User: The target is an aspartate kinase from Lachnospiraceae, possibly just one domain of it. Target sequence: MTGVAADKNTARISVIGVEDKPGIAFRIFDTLAGNNINVDIILQSVGREGTKDISFTVASDDLENAIRILEENKKRLTIQDITWNEKVAKLSIVGAGMMSNPGVAAKMFDSLYNSRVNINMISTSEIRITVLVAEDDIEQAMIAVHDGFALAD
The starting minibinder, our first incumbent: DKDDFKEFALDLIAQIISALFGLDYEEVYEKIEKIIEEAEDDDDDPFYSFKIAVKVDRGGKEREFKVDVNLDRDDKRFTIEIKDLFEDD
Everything here, structures and outcomes alike, is computed: a model judges the interface, and nothing has been measured. The first mutant carries I16M, in helix 1, and F47Y, in strand 1. How does it do?

Expert: It is less likely to bind than the incumbent, by the model. M16 still touches the target's F109 and I122, as I16 did, but Y47 loses the contact F47 had with the target's Q44. The added polarity of tyrosine may not suit that spot, though the two mutations can't be separated. The incumbent stays.

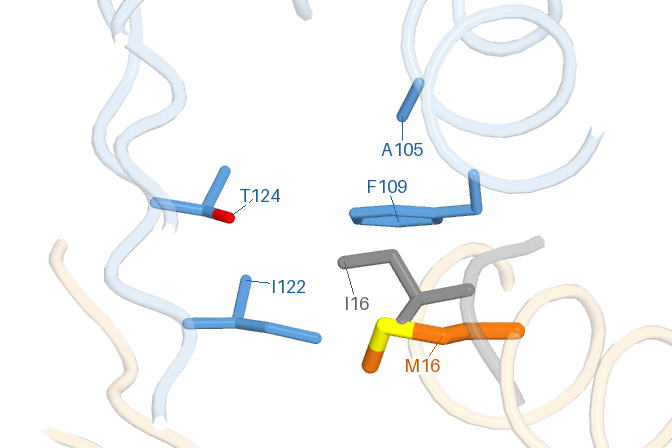
I16M, with the old side chain in gray, the new one in orange and the target's A105, F109, I122 and T124 in blue. In every panel, a dashed line is a polar contact in that particular model; a bond that most other predictions lack is treated as absent in the text.

User: Next, A19E in helix 1 and E81R in strand 3. A19 sits against the target's A106 and F109; E81 forms a salt bridge with the target's R12.

Expert: This mutant underperforms the incumbent in silico. E19 puts a negative charge near the target's D110, and R81 puts a positive one near R12, where a salt bridge used to be. Both mutations set like charges close together, which probably explains the drop. Neither is kept.

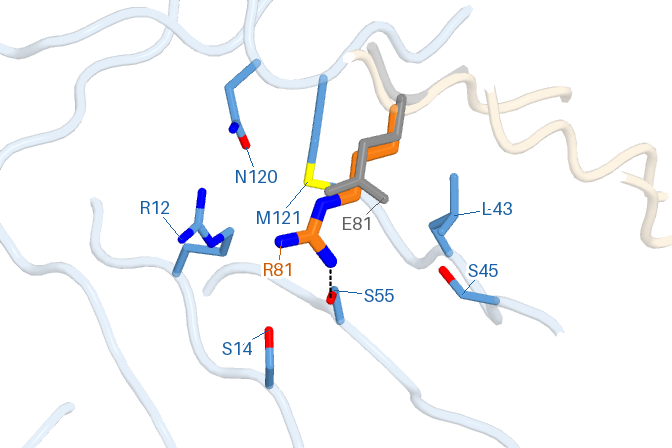
E81R, with the target's R12, S14, L43, S45, S55, N120 and M121.

User: What about four at once: L20F in helix 1, R77N and T79S in strand 3, and L85N in the loop after it?

Expert: The predicted effect is strongly negative. In the incumbent, L20 touches the target's F109, R77 forms a salt bridge with D40, T79's side chain hydrogen-bonds to the backbone of I42, and L85's own backbone bonds to N118. The model can't place the mutant with any confidence, so there are no new contacts to read. R77N does remove a charge that had a partner, but the blame can't be divided among the four. The incumbent stands.

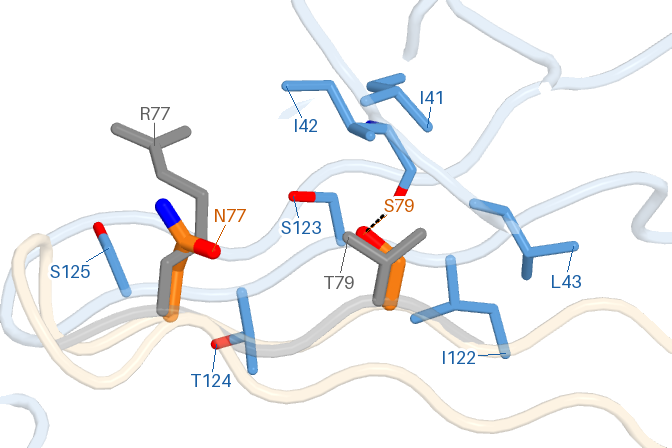
T79S and R77N, with the target's I41, I42, L43, I122, S123, T124 and S125.

User: Then T79Y in strand 3, with F86D in the C-terminal loop. F86 lies against the target's Y113, R116, V117 and N118.

Expert: That pair is predicted to diminish binding. Y79 reaches more of the target, touching I41, I42, L43 and S123, but D86 touches nothing, and the backbone hydrogen bond from position 86 to N118 goes too. Trading a large aromatic side chain for a small charged one is the likelier cause, although T79Y isn't cleared. The incumbent is unchanged.

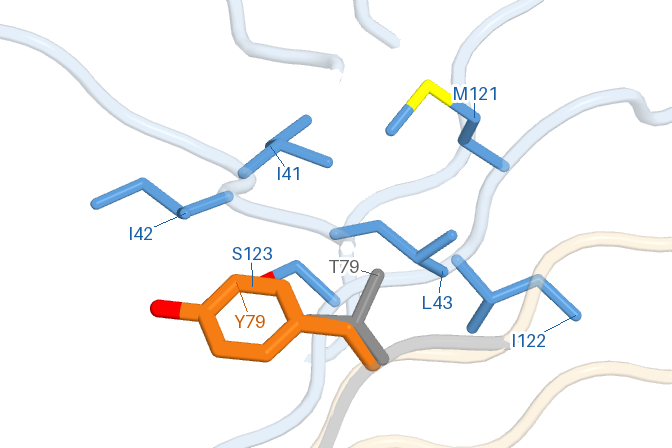
T79Y, with the target's I41, I42, L43, M121, I122 and S123.

User: Now S49F in strand 1 and F78H in strand 3. S49's side chain hydrogen-bonds to the backbone of the target's Q44, and F78 pairs with T124 through its backbone while its ring touches the same residue.

Expert: By the model, this one is far less likely to bind. Its pose is too uncertain to show what F49 or H78 does. S49F removes the hydroxyl that made the bond to Q44, and F78H swaps a greasy ring for a more polar one; either could contribute. Neither is carried forward.

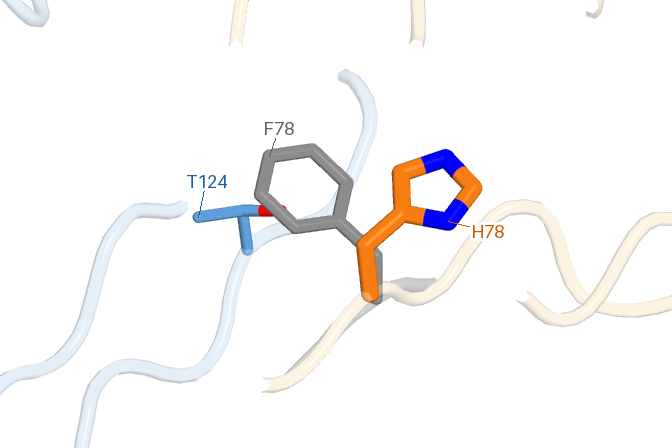
F78H, with the target's T124.

User: The next mutant has K51I in strand 1 plus K76M, T79D and I82V in strand 3. The two lysines only graze the target, and I82 pairs with N120 through its backbone.

Expert: It falls far below the incumbent in silico, again without a trustworthy pose. T79D is a reasonable suspect, since it sets a charge beside the target's I42 and L43, both hydrophobic. With four mutations together, that remains a guess. All four are dropped.

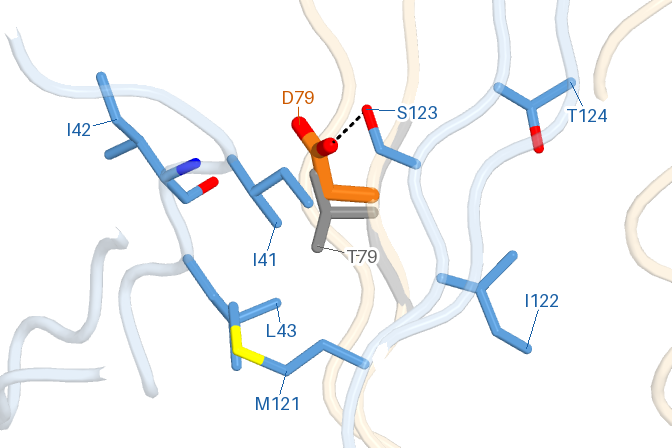
T79D, with the target's I41, I42, L43, M121, I122, S123 and T124.

User: Position 79 again, this time T79V, joined by A19V in helix 1.

Expert: This mutant outperforms the incumbent in silico and replaces it. V19 keeps the contacts with the target's A106 and F109 and adds D110. V79 gives up the side-chain hydrogen bond to I42 but still touches L43, and now S123. Both mutations add hydrophobic surface at the interface, which plausibly helps, though their shares are unknown.

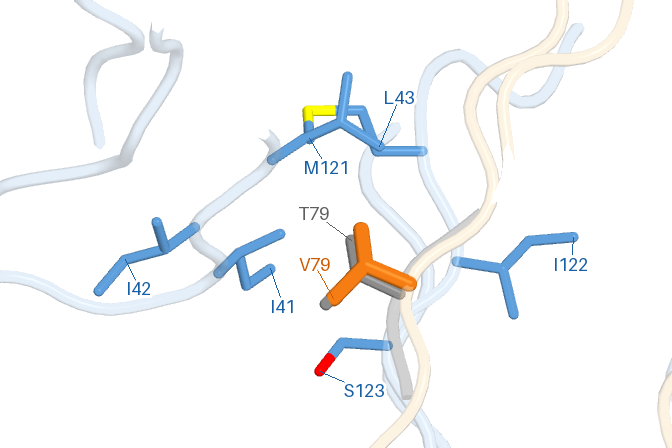
T79V, with the target's I41, I42, L43, M121, I122 and S123.

User: On that new incumbent, try R58I in strand 1, where the arginine lightly touches the target's Y113, and F86R in the C-terminal loop.

Expert: The predicted effect is negative. I58 and R86 both end up without steady contact, and the neighbouring L85 loses its backbone hydrogen bond to the target's N118. A positive charge at 86 may be unwelcome near the target's R116, which F86 had been touching. V19 and V79 stay; these two go.

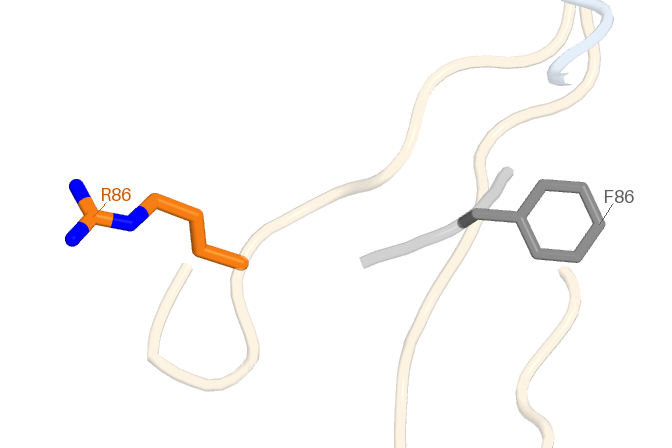
F86R, with the old binder laid onto the new pose and no target residue close enough to be drawn.

User: F78Y and I80L, then, neighbours in strand 3. Both residues pair with the target through their backbones, F78 with T124 and I80 with I122.

Expert: Although mild on paper, the pair is predicted to diminish binding greatly. Y78 and L80 keep the same backbone hydrogen bonds and touch the same target residues as before. F5 and F8 lose contact with the target's E126, but that hardly accounts for so large a drop. The contacts leave this result unexplained, and the incumbent holds.

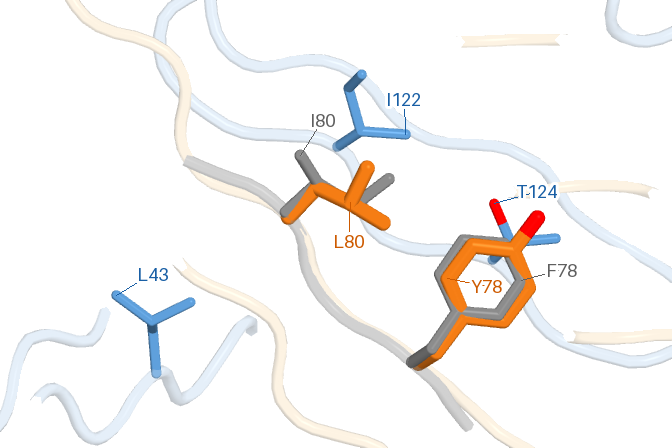
I80L and F78Y, with the target's L43, I122 and T124.

User: How about V19P in helix 1, with D75E in a loop that doesn't touch the target?

Expert: It is less likely to bind, by the model. P19 loses all three of V19's contacts, with the target's A106, F109 and D110, while position 75 touches nothing before or after. That points to V19P, and proline is a known disruptor of helices. V19 remains in the incumbent.

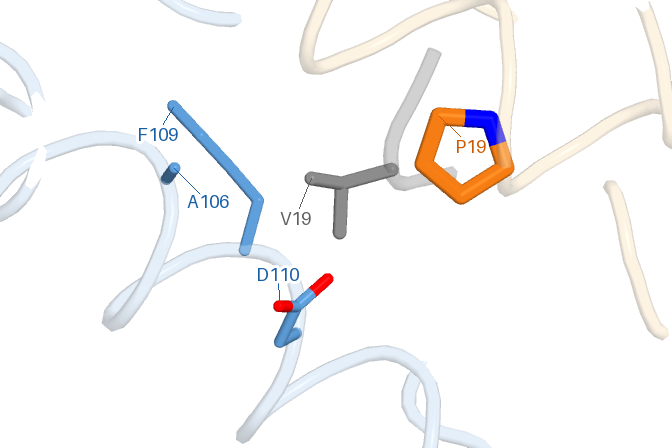
V19P, with the target's A106, F109 and D110.

User: Another set of four: L20A in helix 1, N70Q in strand 2, and F78K and E81D in strand 3. N70's side chain hydrogen-bonds to the backbone of the target's Q44.

Expert: The mutant ranks far below the incumbent in silico, and the model has no reliable pose for it. L20A and F78K both remove hydrophobic bulk that faced the target, at F109 and T124 respectively, which may matter most. E81D keeps the charge that pairs with R12 but on a shorter side chain. No single mutation can be blamed, and none is kept.

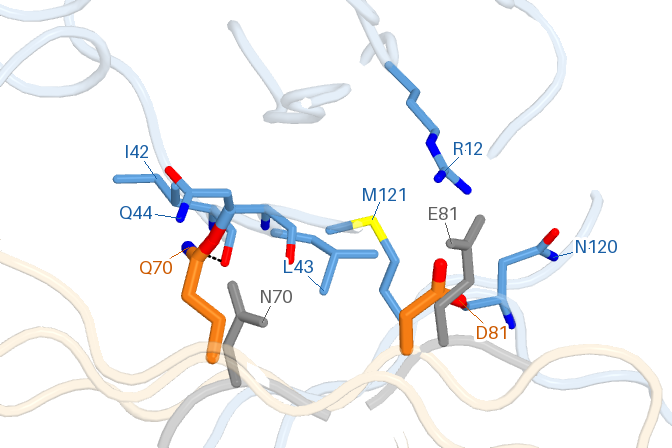
N70Q and E81D, with the target's R12, I42, L43, Q44, N120 and M121.

User: Next come F8R, near the start of helix 1, and I82L in strand 3. F8 touches the target's M99 and E126.

Expert: The pair is predicted to boost binding, and it becomes the incumbent. R8 still touches M99 and now forms a salt bridge with E126. L82 keeps its backbone hydrogen bond to N120 and gains contact with the target's I119 and I122. An opposite charge for E126 is a sensible reason for the gain, but L82 may share the credit.

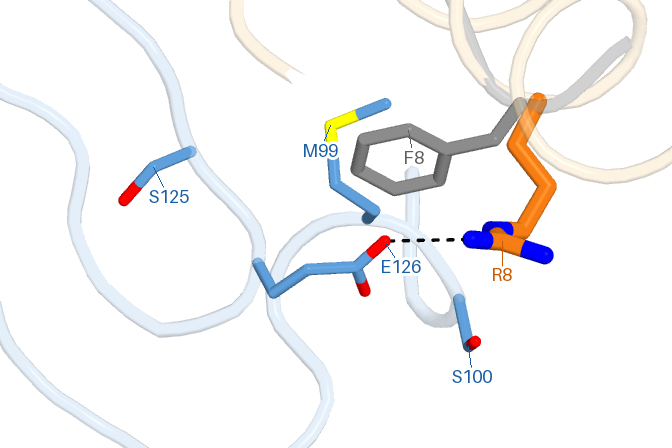
F8R, with the target's M99, S100, S125 and E126.

User: Back to strand 3 with V79Y and E81F.

Expert: A steep drop: the mutant is far less likely to bind, by the model. Y79 touches the target's I41, I42 and S123 but no longer L43. F81 touches L43, N120 and M121, yet the salt bridge between E81 and the target's R12 is gone. Leaving R12 without its charged partner is a likely cost, and the bulk of Y79 may add to it. V79 and E81 stay.

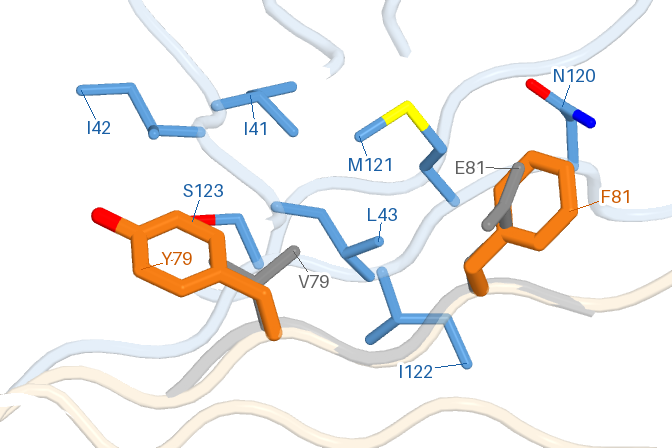
V79Y and E81F, with the target's I41, I42, L43, N120, M121, I122 and S123.

User: Now F5Y in helix 1, V67L in strand 2, K76R in strand 3 and D89N at the C-terminus. Only F5, which touches the target's M99, and K76, which grazes T124, S125 and E126, are near the target.

Expert: The predicted effect is positive, and all four are carried forward. Y5 still touches M99. R76 makes firmer contact with the target's E126, including a salt bridge, so a better-met negative charge is the likeliest reason. L67 and N89 touch nothing on the target, and no mutant tests any of the four alone.

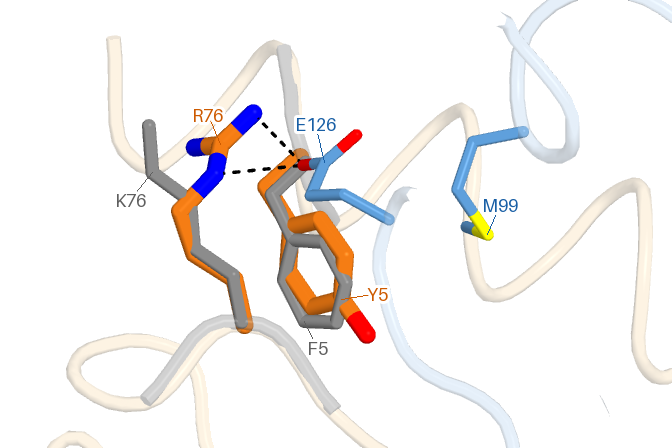
K76R and F5Y, with the target's M99 and E126.

User: What if that incumbent takes I16M, K51Q, L82V and F86M?

Expert: It greatly underperforms in silico. M86 loses the whole patch that F86 covered, namely the target's Y113, R116, V117 and N118. M16 touches A105, F109 and T124 but not I122, and V82 drops I122 as well, keeping only its backbone bond to N120. Q51 still only brushes the target. Losing the aromatic ring at 86 looks most costly, though four changes blur the picture. The incumbent stays.

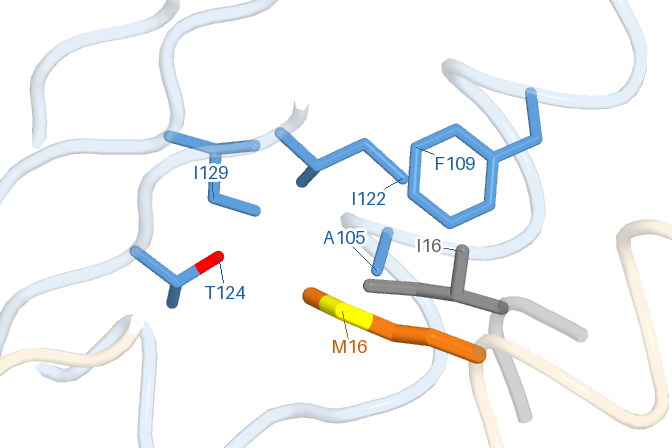
I16M, with the target's A105, F109, I122, T124 and I129.

User: S49E in strand 1, with G59D in a loop away from the target?

Expert: Here the model sees next to no difference. E49 loses the side-chain hydrogen bond to the backbone of the target's Q44 but rests against Q44 instead, and D59 touches nothing. One contact may simply offset the other. With no gain, neither mutation is adopted.

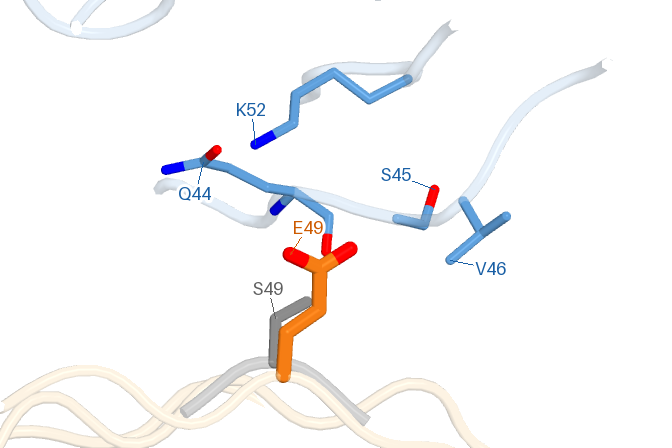
S49E, with the target's Q44, S45, V46 and K52.

User: And R76S in strand 3 with L85F in the C-terminal loop?

Expert: The pair is predicted to diminish binding sharply. S76 touches the target's M99 but can't form the salt bridge with E126, and R8's salt bridge to E126 disappears too. F85 keeps L85's contact with Y113 and its backbone bond to N118. The lost charge pairing is therefore the better explanation, though L85F isn't ruled out. The incumbent is unchanged.

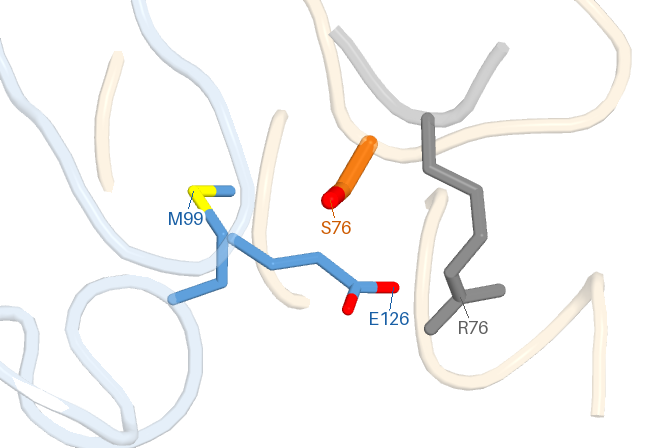
R76S, with the target's M99 and E126.

User: So which design comes out on top?

Expert: The incumbent that gained F5Y, V67L, K76R and D89N, on top of A19V, T79V, F8R and I82L. By the model, it is far more likely to bind than the starting design. Final sequence: DKDDYKERALDLIAQIISVLFGLDYEEVYEKIEKIIEEAEDDDDDPFYSFKIAVKVDRGGKEREFKLDVNLDRDDRRFVIELKDLFEDN

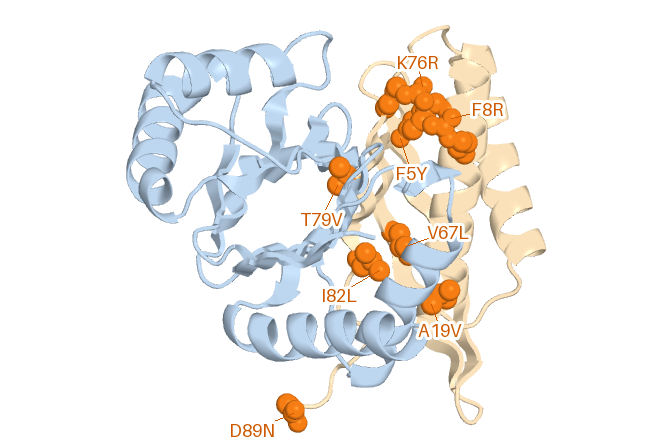
The whole final complex, with the target in pale blue, the binder in pale orange and the side chains that differ from the start as orange spheres.

User: What does this target want from a binder?

Expert: The predictions favor a helix and a strand that are hydrophobic where they meet the target, with charges placed only opposite their partners. On helix 1, I16, V19 and L20 face the target's F109. Valine at 19 sits in a better-ranked design, while glutamate, near D110, and proline sit in worse ones.

At the target's E126, the predictions favor positive charge, from R8 and R76. At R12 they favor a negative one: every mutant that replaces E81, whether with R, D or F, ranks lower.

Along strand 3, position 79 seems to want a modest hydrophobic side chain such as valine; the mutants with S, D or Y there all do worse. F78 and I80 are best left alone, even though the contacts don't show why their closest substitutes fail. Leucine at 82 looks suitable, while valine appears only in poor mutants.

In the C-terminal loop, F86 should stay a large aromatic: D, R and M all lose its patch around Y113 and R116. Position 49 looks tolerant, since serine and glutamate rank alike.

Avoid like charges facing each other, polar or charged swaps at hydrophobic contacts, and proline within the helix. Most mutations were tested in company, so these are leanings rather than rules, and only an experiment can show whether the design binds.